Fitting an antibody to an acidic face of a BolA protein

An acidic protein surface poses a chemical problem: carboxylates buried by a binder need new partners to replace water, while neighbouring nonpolar patches need a close fit. The target here, a BolA family transcriptional regulator from Halomicrobium, presented both across its helices, strands and loops. All structures and outcomes below came from structure prediction rather than measurement, and real binding may differ.

Target sequence: MDTDEIERLIEAGIDGADATVTISHGTAEDDHYAARVVAPAFEGESLVDRHQRVYDALDGHMTTDIHAIEIETYTPGEAD

Starting antibody Fv: VH: EVQLQESGTELVKPGASVKISCKASGYNFNYYKMHWVKQRPEQGLEWIGYIYPGSGKIKYNEKFKVKATLTADQSSSTAYMQLNSLTSEDSAVYFCKRGVSKGNPNDYWGQGTTLTVSS VL: DIELTQSPSSLSASLGGKVTITCKASQDVYDILGWYQHKPGKGPRLLIHYSDSLLPGIPSRFRGSGSGRDYSFSISNLEGGDIATYYCLQLFGPYTFGGGTKLEIK

This is the structural model for those sequences.
Amino acid sequence: MDTDEIERLIEAGIDGADATVTISHGTAEDDHYAARVVAPAFEGESLVDRHQRVYDALDGHMTTDIHAIEIETYTPGEAD
Amino acid sequence: EVQLQESGTELVKPGASVKISCKASGYNFNYYKMHWVKQRPEQGLEWIGYIYPGSGKIKYNEKFKVKATLTADQSSSTAYMQLNSLTSEDSAVYFCKRGVSKGNPNDYWGQGTTLTVSS
Amino acid sequence: DIELTQSPSSLSASLGGKVTITCKASQDVYDILGWYQHKPGKGPRLLIHYSDSLLPGIPSRFRGSGSGRDYSFSISNLEGGDIATYYCLQLFGPYTFGGGTKLEIK
Repeated sequence: MDTDEIERLIEAGIDGADATVTISHGTAEDDHYAARVVAPAFEGESLVDRHQRVYDALDGHMTTDIHAIEIETYTPGEAD
Repeated sequence: EVQLQESGTELVKPGASVKISCKASGYNFNYYKMHWVKQRPEQGLEWIGYIYPGSGKIKYNEKFKVKATLTADQSSSTAYMQLNSLTSEDSAVYFCKRGVSKGNPNDYWGQGTTLTVSS
Repeated sequence: DIELTQSPSSLSASLGGKVTITCKASQDVYDILGWYQHKPGKGPRLLIHYSDSLLPGIPSRFRGSGSGRDYSFSISNLEGGDIATYYCLQLFGPYTFGGGTKLEIK
């Protein structure tokens, strides 16, 4: 799965999200990714809840197309 | 309550430009994408593009990349769409809308701006 | 761009009947596909999102299904108020709409 498709899944699943996804380690064939997600939906949420939103947006792909994804989440205010 | 209020109906001549506004209230304007949609009775609905006011990120439908220019003013919570070199094909109703997502499917649309291009 | 091929372009059906509309995407849209109702003089109304999920207040006689590239929408027990044009919309990529299906009830 390419990084652009993963970005689109995150942005479709989380209101107002702006996602940047890169290859984390090795090659694209390793399916290891890093995601930086900025969303107002994270306001007032714990890191666990924010990460759960990202995993929920990727539901159905975490076992088939994505082996590992490192997640950073920010509100728009935190991203400045 | 979320509201999107568009500018009023426009009657313009071919070759002119027009700038349509969409004033947002009831939420933080800077944190959500604002989409624009063209509606014609015989040709249906077409997505024009979006602007993310907080970052300034813009995406266009390739069909409208030259025709439309999207901007936003954070201080007034207002999104703008400028349409250039108007022809009769640009006569339509134009909507602004806030995006939907899986977790928040609420469907917020402006009231629509009717643009008529005639000589 | 992700193309949506919507079929048929028009339908005629009887009150109390059932109609089915299909939408085929040029690529996988991961169930991120909705169905809109559009009546003249009114703004579009979202009926179904994420392939099969009804929005609040939408009657269950409206149904969606499908996955991958192939999606379906049906209206059962047709009423006069269902006269409209219906569109599929994919939200995975830059938004695109199907060509629409004009429903008439005779």

Residues are numbered sequentially along each chain; antibody residues are labelled heavy or light. Initially, heavy Lys33 and Lys57 formed salt bridges with target Glu11, and Lys57 also reached target Asp18. Heavy CDR3 gripped the target around Ala12 and Asp15, while light Tyr30 and Phe92 covered target Leu9. Each candidate was compared with the working design, the best so far.

The first candidate, with threonine in place of light Leu91, ranked about the same and was set aside. Neither residue made steady contact with the target, although heavy Tyr32 lost touch with target Asp15.

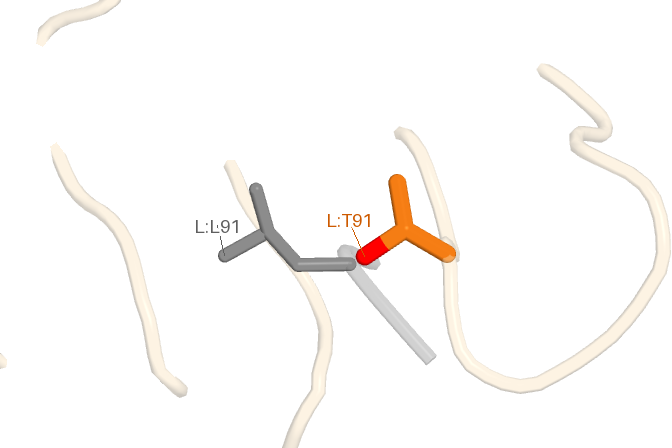
Threonine in place of light Leu91, with no target residue near enough to draw; close-ups show old side chains gray, new ones orange and target residues blue. Each close-up shows one of several predicted models, with close polar atoms joined by dashes; the discussion ignores those that don't recur across predictions.

Next came serine in place of heavy Gly99, proline in place of heavy Lys102, threonine in place of heavy Gly103 and arginine in place of light Tyr30. This candidate ranked lower and was dropped. Its pose was too uncertain to interpret. Proline cannot donate a backbone hydrogen bond, so it may have disrupted the main-chain pairing of heavy 102 with target Ala12, but no substitution was isolated.

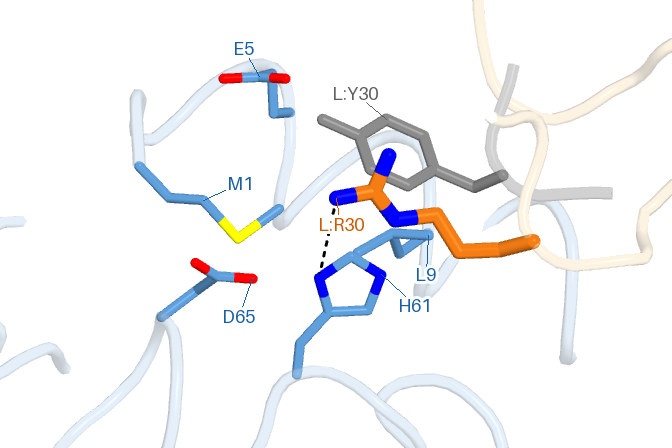
Arginine in place of light Tyr30, with target Met1, Glu5, Leu9, His61 and Asp65.

Asparagine in place of heavy Ser55, with methionine in place of heavy Gly99, outperformed the working design in silico and replaced it. Heavy 55 still only grazed target Asp18, and heavy 99 made no lasting contact. Nearby, heavy Lys33 gained a salt bridge to target Asp18 while heavy Lys57 lost its bridge to Glu11. These exchanges did not clearly explain the gain.

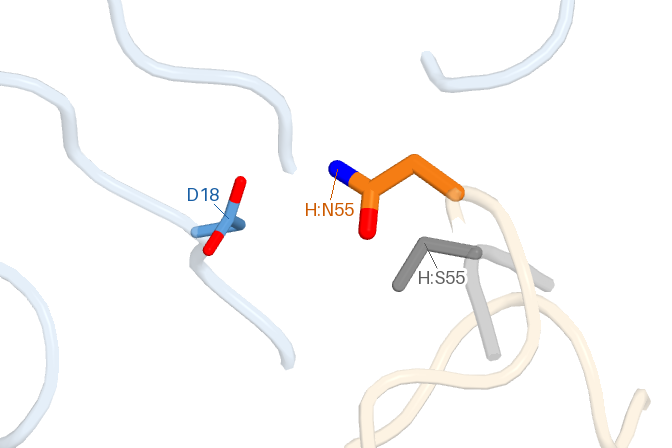
Asparagine in place of heavy Ser55, beside target Asp18.

With asparagine in place of heavy Tyr52, predicted affinity was higher, and the substitution was kept. The ring had rested against target Asp18, whereas the amide hydrogen-bonded to it. Heavy Asn55 now bonded to Asp18 too, and heavy Lys33 and Lys57 reached the backbone of target Ala17 and Ala19, respectively. The smaller residue probably let this polar network close up.

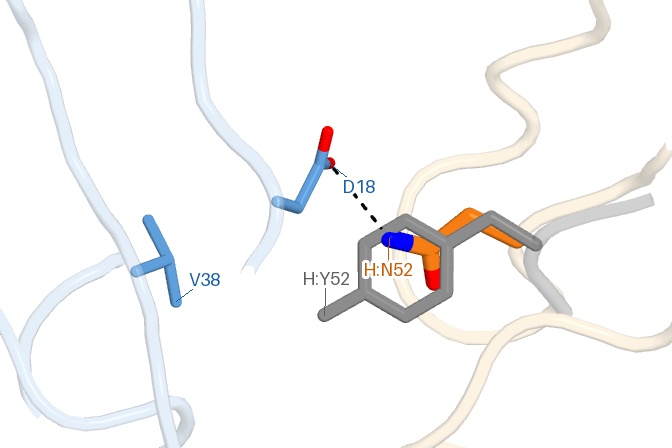
Asparagine in place of heavy Tyr52, with target Asp18 and Val38.

The next candidate had, in the heavy chain, arginine in place of Lys33, leucine in place of Asn52, tryptophan in place of Gly54 and glycine in place of Met99. The modelled interaction got stronger, and this became the working design. The pose shifted. Where glycine had offered no steady contact, heavy Trp54 lay across target Asp18, Val38, Pro40 and Pro76 and hydrogen-bonded to the Gly16 backbone. An indole suits such a patch, combining a broad nonpolar face with a donor. Heavy Leu52 traded the Asp18 bond for contact with target Gly16, heavy Arg33 retained the links to Glu11 and Ala17, and heavy Lys57 regained Glu11. Tryptophan was a plausible contributor, but the credit belonged to the group.

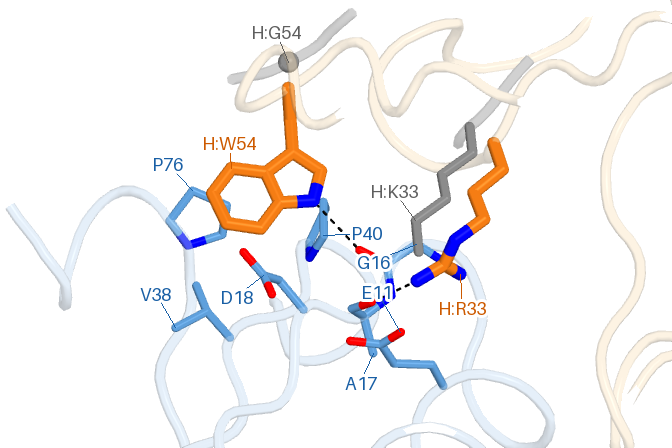
Arginine in place of heavy Lys33 and tryptophan in place of heavy Gly54, with the old binder laid onto the new pose, near target Glu11, Gly16, Asp18, Val38, Pro40 and Pro76.

Phenylalanine in place of both heavy Tyr32 and heavy Tyr50, arginine in place of heavy Lys102 and isoleucine in place of light Tyr50 left the ranking essentially unchanged and were not retained. Heavy Phe32 still touched target Asp15, and both Tyr50 residues had been marginal. Heavy Arg102 lost lysine's links to target Gly13, Asp56 and Asp59 but kept the backbone bond to Ala12, suggesting that the main chain mattered more there.

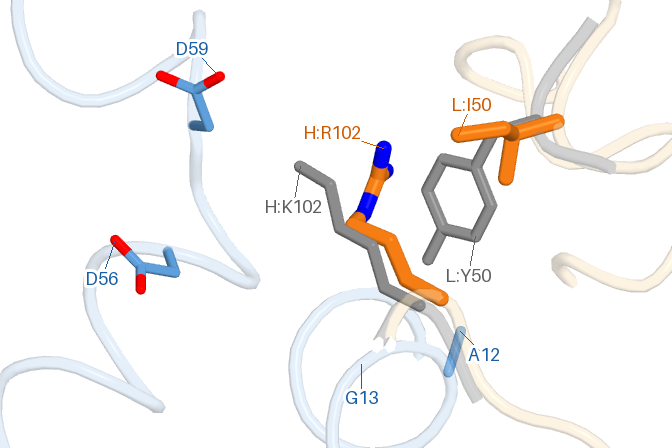
Arginine in place of heavy Lys102 and isoleucine in place of light Tyr50, with target Ala12, Gly13, Asp56 and Asp59.

Another candidate combined histidine in place of heavy Tyr31, serine in place of heavy Arg33, leucine in place of heavy Val100 and glutamate in place of light Tyr30. Predicted affinity held level, so the working design stayed. Heavy Ser33 gave up the bridge to target Glu11 but bonded to Asp15, heavy His31 reached target Glu43, and heavy 100 remained peripheral. Light Glu30 bonded to target His61 but sat near the like charge of Asp65. Gains and losses may have cancelled.

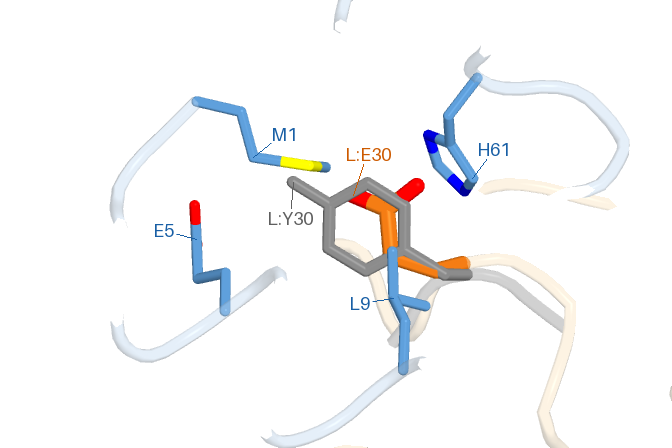
Glutamate in place of light Tyr30, with target Met1, Glu5, Leu9 and His61.

Tyrosine in place of heavy Gly103, aspartate in place of heavy Asn106, serine in place of light Asp52 and lysine in place of light Pro94 were together predicted to stabilize the complex, and all were carried forward. Glycine had merely brushed target Gly13, whereas heavy Tyr103 leaned on target Asp56 and hydrogen-bonded to its backbone. The other new residues made no steady contact, making tyrosine's longer reach the likeliest, though unproven, explanation.

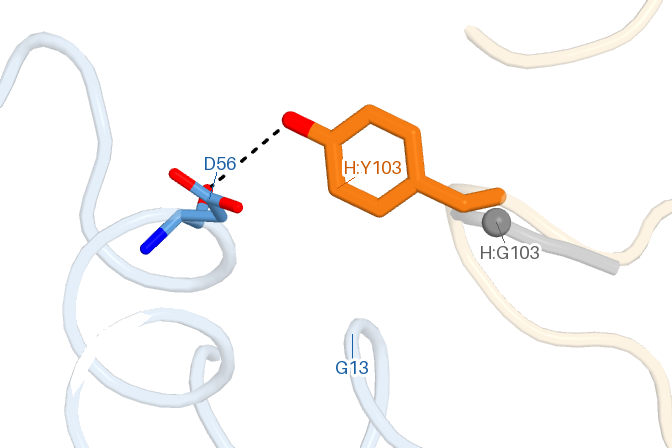
Tyrosine in place of heavy Gly103, with target Gly13 and Asp56.

A candidate with arginine in place of heavy Tyr31, serine in place of heavy Leu52, arginine in place of heavy Lys57 and histidine in place of light Tyr30 performed comparably in silico and was set aside. Heavy 31 and 52 loosened their contacts with target Pro40 and Gly16, while heavy Arg57 preserved the salt bridges to Glu11 and Asp18. Light His30 lost target Met1 and Glu5 but bonded to His61.

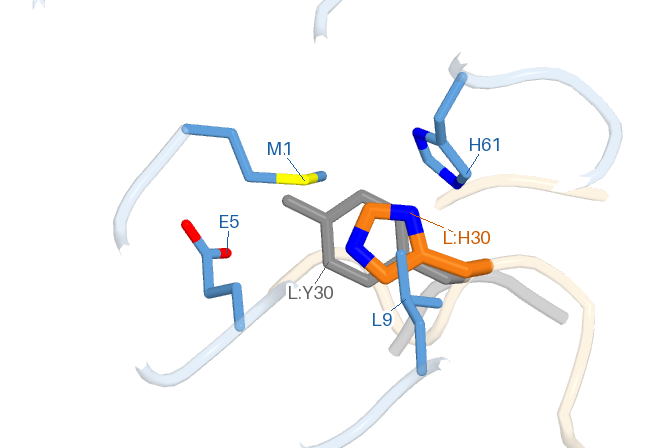
Histidine in place of light Tyr30, with target Met1, Glu5, Leu9 and His61.

Leucine in place of light Phe92 made no clear difference to predicted affinity and was not kept. It lost target Glu5 but still covered Arg8 and Leu9, so an aliphatic side chain apparently sufficed against this helix.

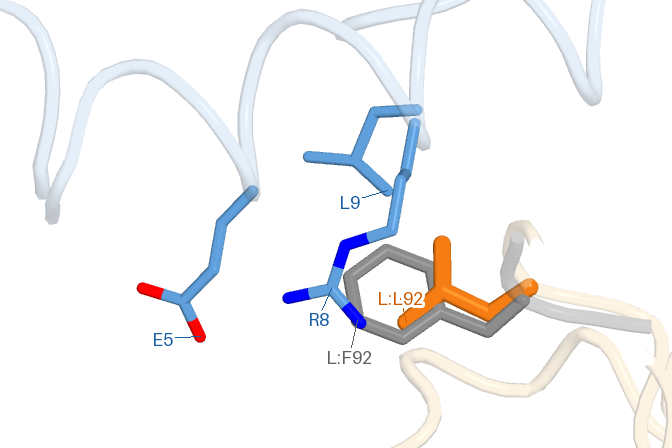
Leucine in place of light Phe92, with target Glu5, Arg8 and Leu9.

With tyrosine in place of both heavy Lys57 and light Gly93, the modelled interaction got much weaker, and the candidate was discarded. Light Tyr93 gained contact with target Arg8, but heavy Tyr57 abandoned Glu11 and Asp18, and heavy Lys102 lost its backbone bond to Ala12. Either substitution could have contributed.

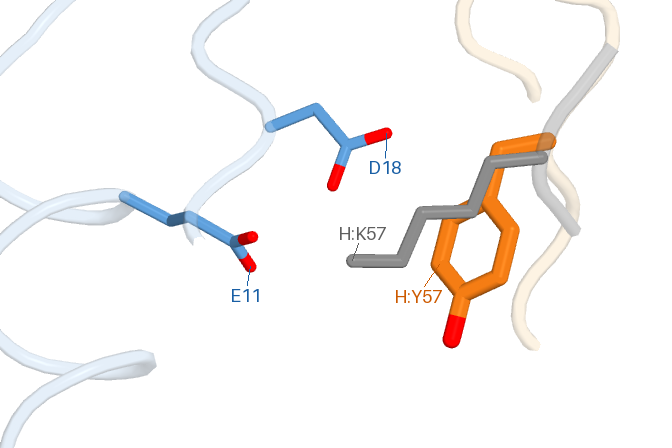
Tyrosine in place of heavy Lys57, with target Glu11 and Asp18.

Histidine in place of heavy Arg33 ranked level with the working design, which stood. It exchanged the links to target Glu11 and Ala17 for contact with Gly16. As with serine earlier, this salt bridge appeared dispensable, perhaps because heavy Lys57 also served Glu11.

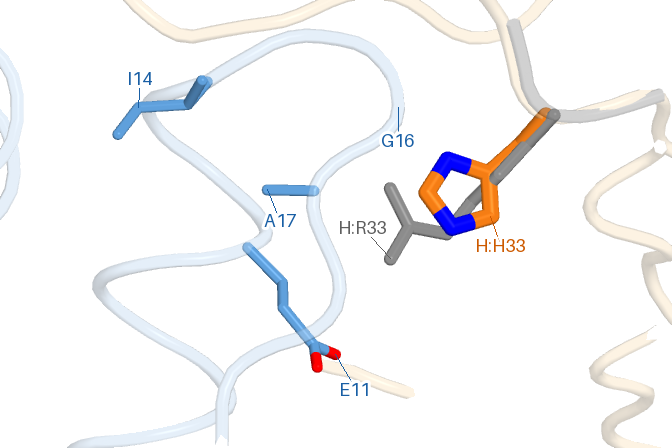
Histidine in place of heavy Arg33, with target Glu11, Ile14, Gly16 and Ala17.

Tyrosine in place of heavy Lys57, now alone, underperformed in silico and was dropped. The salt bridges to target Glu11 and Asp18 again vanished. Since arginine had been tolerated, positive charge was probably what this position needed. The steeper fall earlier suggested an added cost from light Tyr93 in that pairing.

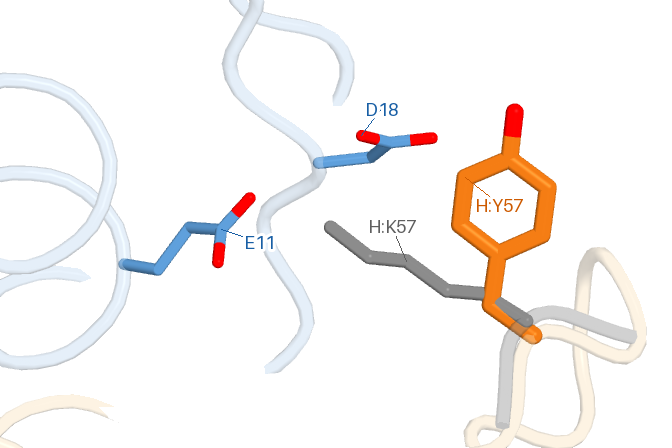
Tyrosine in place of heavy Lys57 as a single substitution, with target Glu11 and Asp18.

Methionine in place of light Tyr30 left the modelled interaction about as strong and was not adopted. It maintained contact with target Met1 and Leu9 while losing Glu5 and His61. Every tolerated residue at this position had touched Leu9.

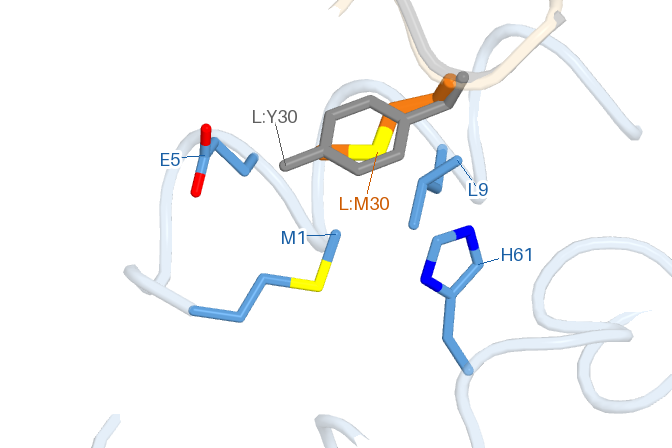
Methionine in place of light Tyr30, with target Met1, Glu5, Leu9 and His61.

Lysine in place of heavy Asn55 gave a similar rank, leaving the working design unchanged. A hydrogen bond to target Asp18 became a salt bridge, perhaps adding little because heavy Lys57 already countered that charge.

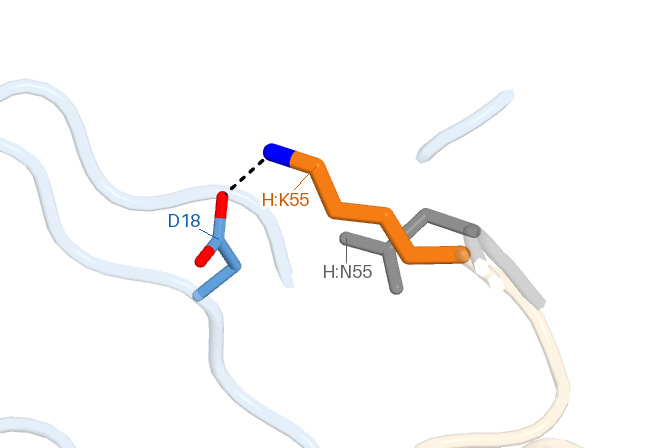
Lysine in place of heavy Asn55, beside target Asp18.

Restoring starting residues in the heavy chain, with lysine in place of Arg33, glycine in place of Trp54, serine in place of Asn55 and glycine in place of Tyr103, was predicted to destabilize the complex greatly, and the candidate was discarded. Heavy Lys33 still bridged to target Glu11 and heavy Ser55 still bonded to Asp18. The glycines, however, vacated the target's Val38, Pro40 and Pro76 patch and its Asp56 contact. Losing the aromatic rings probably drove the decline, though their shares were not separated.

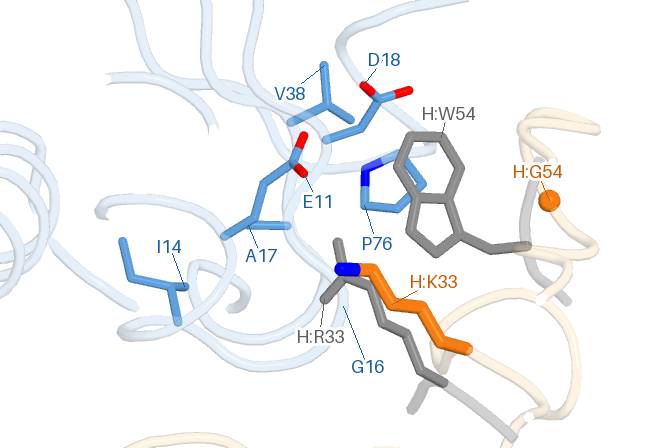
Glycine in place of heavy Trp54 and lysine in place of heavy Arg33, with target Glu11, Gly16, Ala17, Asp18, Val38 and Pro76.

The best design overall was the working design established when heavy Tyr103 arrived. It ranked far higher than the start, with a confidently predicted interface, and carried new residues at heavy Arg33, Leu52, Trp54, Asn55, Tyr103 and Asp106 and light Ser52 and Lys94.

Final antibody Fv: VH: EVQLQESGTELVKPGASVKISCKASGYNFNYYRMHWVKQRPEQGLEWIGYILPWNGKIKYNEKFKVKATLTADQSSSTAYMQLNSLTSEDSAVYFCKRGVSKYNPDDYWGQGTTLTVSS VL: DIELTQSPSSLSASLGGKVTITCKASQDVYDILGWYQHKPGKGPRLLIHYSSSLLPGIPSRFRGSGSGRDYSFSISNLEGGDIATYYCLQLFGKYTFGGGTKLEIK

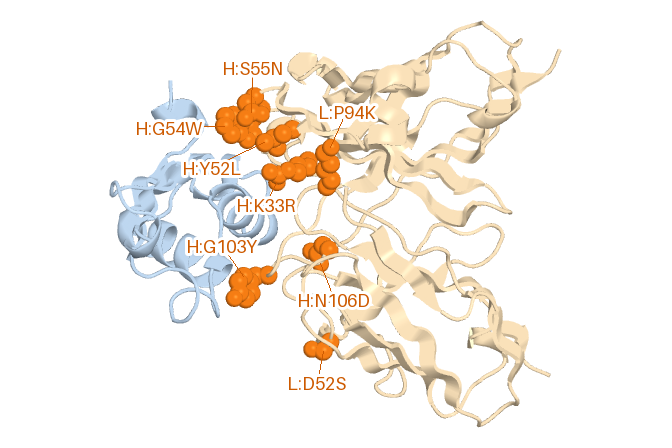
The final complex, with the target pale blue, the binder pale orange and side chains that differ from the start as orange spheres.

Against this target, the predictions favored a positive side chain at heavy 57, between target Glu11 and Asp18, and a hydrogen-bond donor at heavy 55. They favored designs with tryptophan at heavy 54, over target Val38, Pro40 and Pro76, and tyrosine at heavy 103, against Asp56. The favored pose also paired the heavy 102 backbone with target Ala12, placed polar heavy Ser101 and Asn104 at Asp15, and covered Leu9 with light 30 and 92, where, as at heavy 33, the choice of side chain was flexible. The predictions argued against tyrosine at heavy 57, against stripping heavy 54 and 103 back to glycine together and, less certainly, against proline at heavy 102 or a bulky residue at light 93.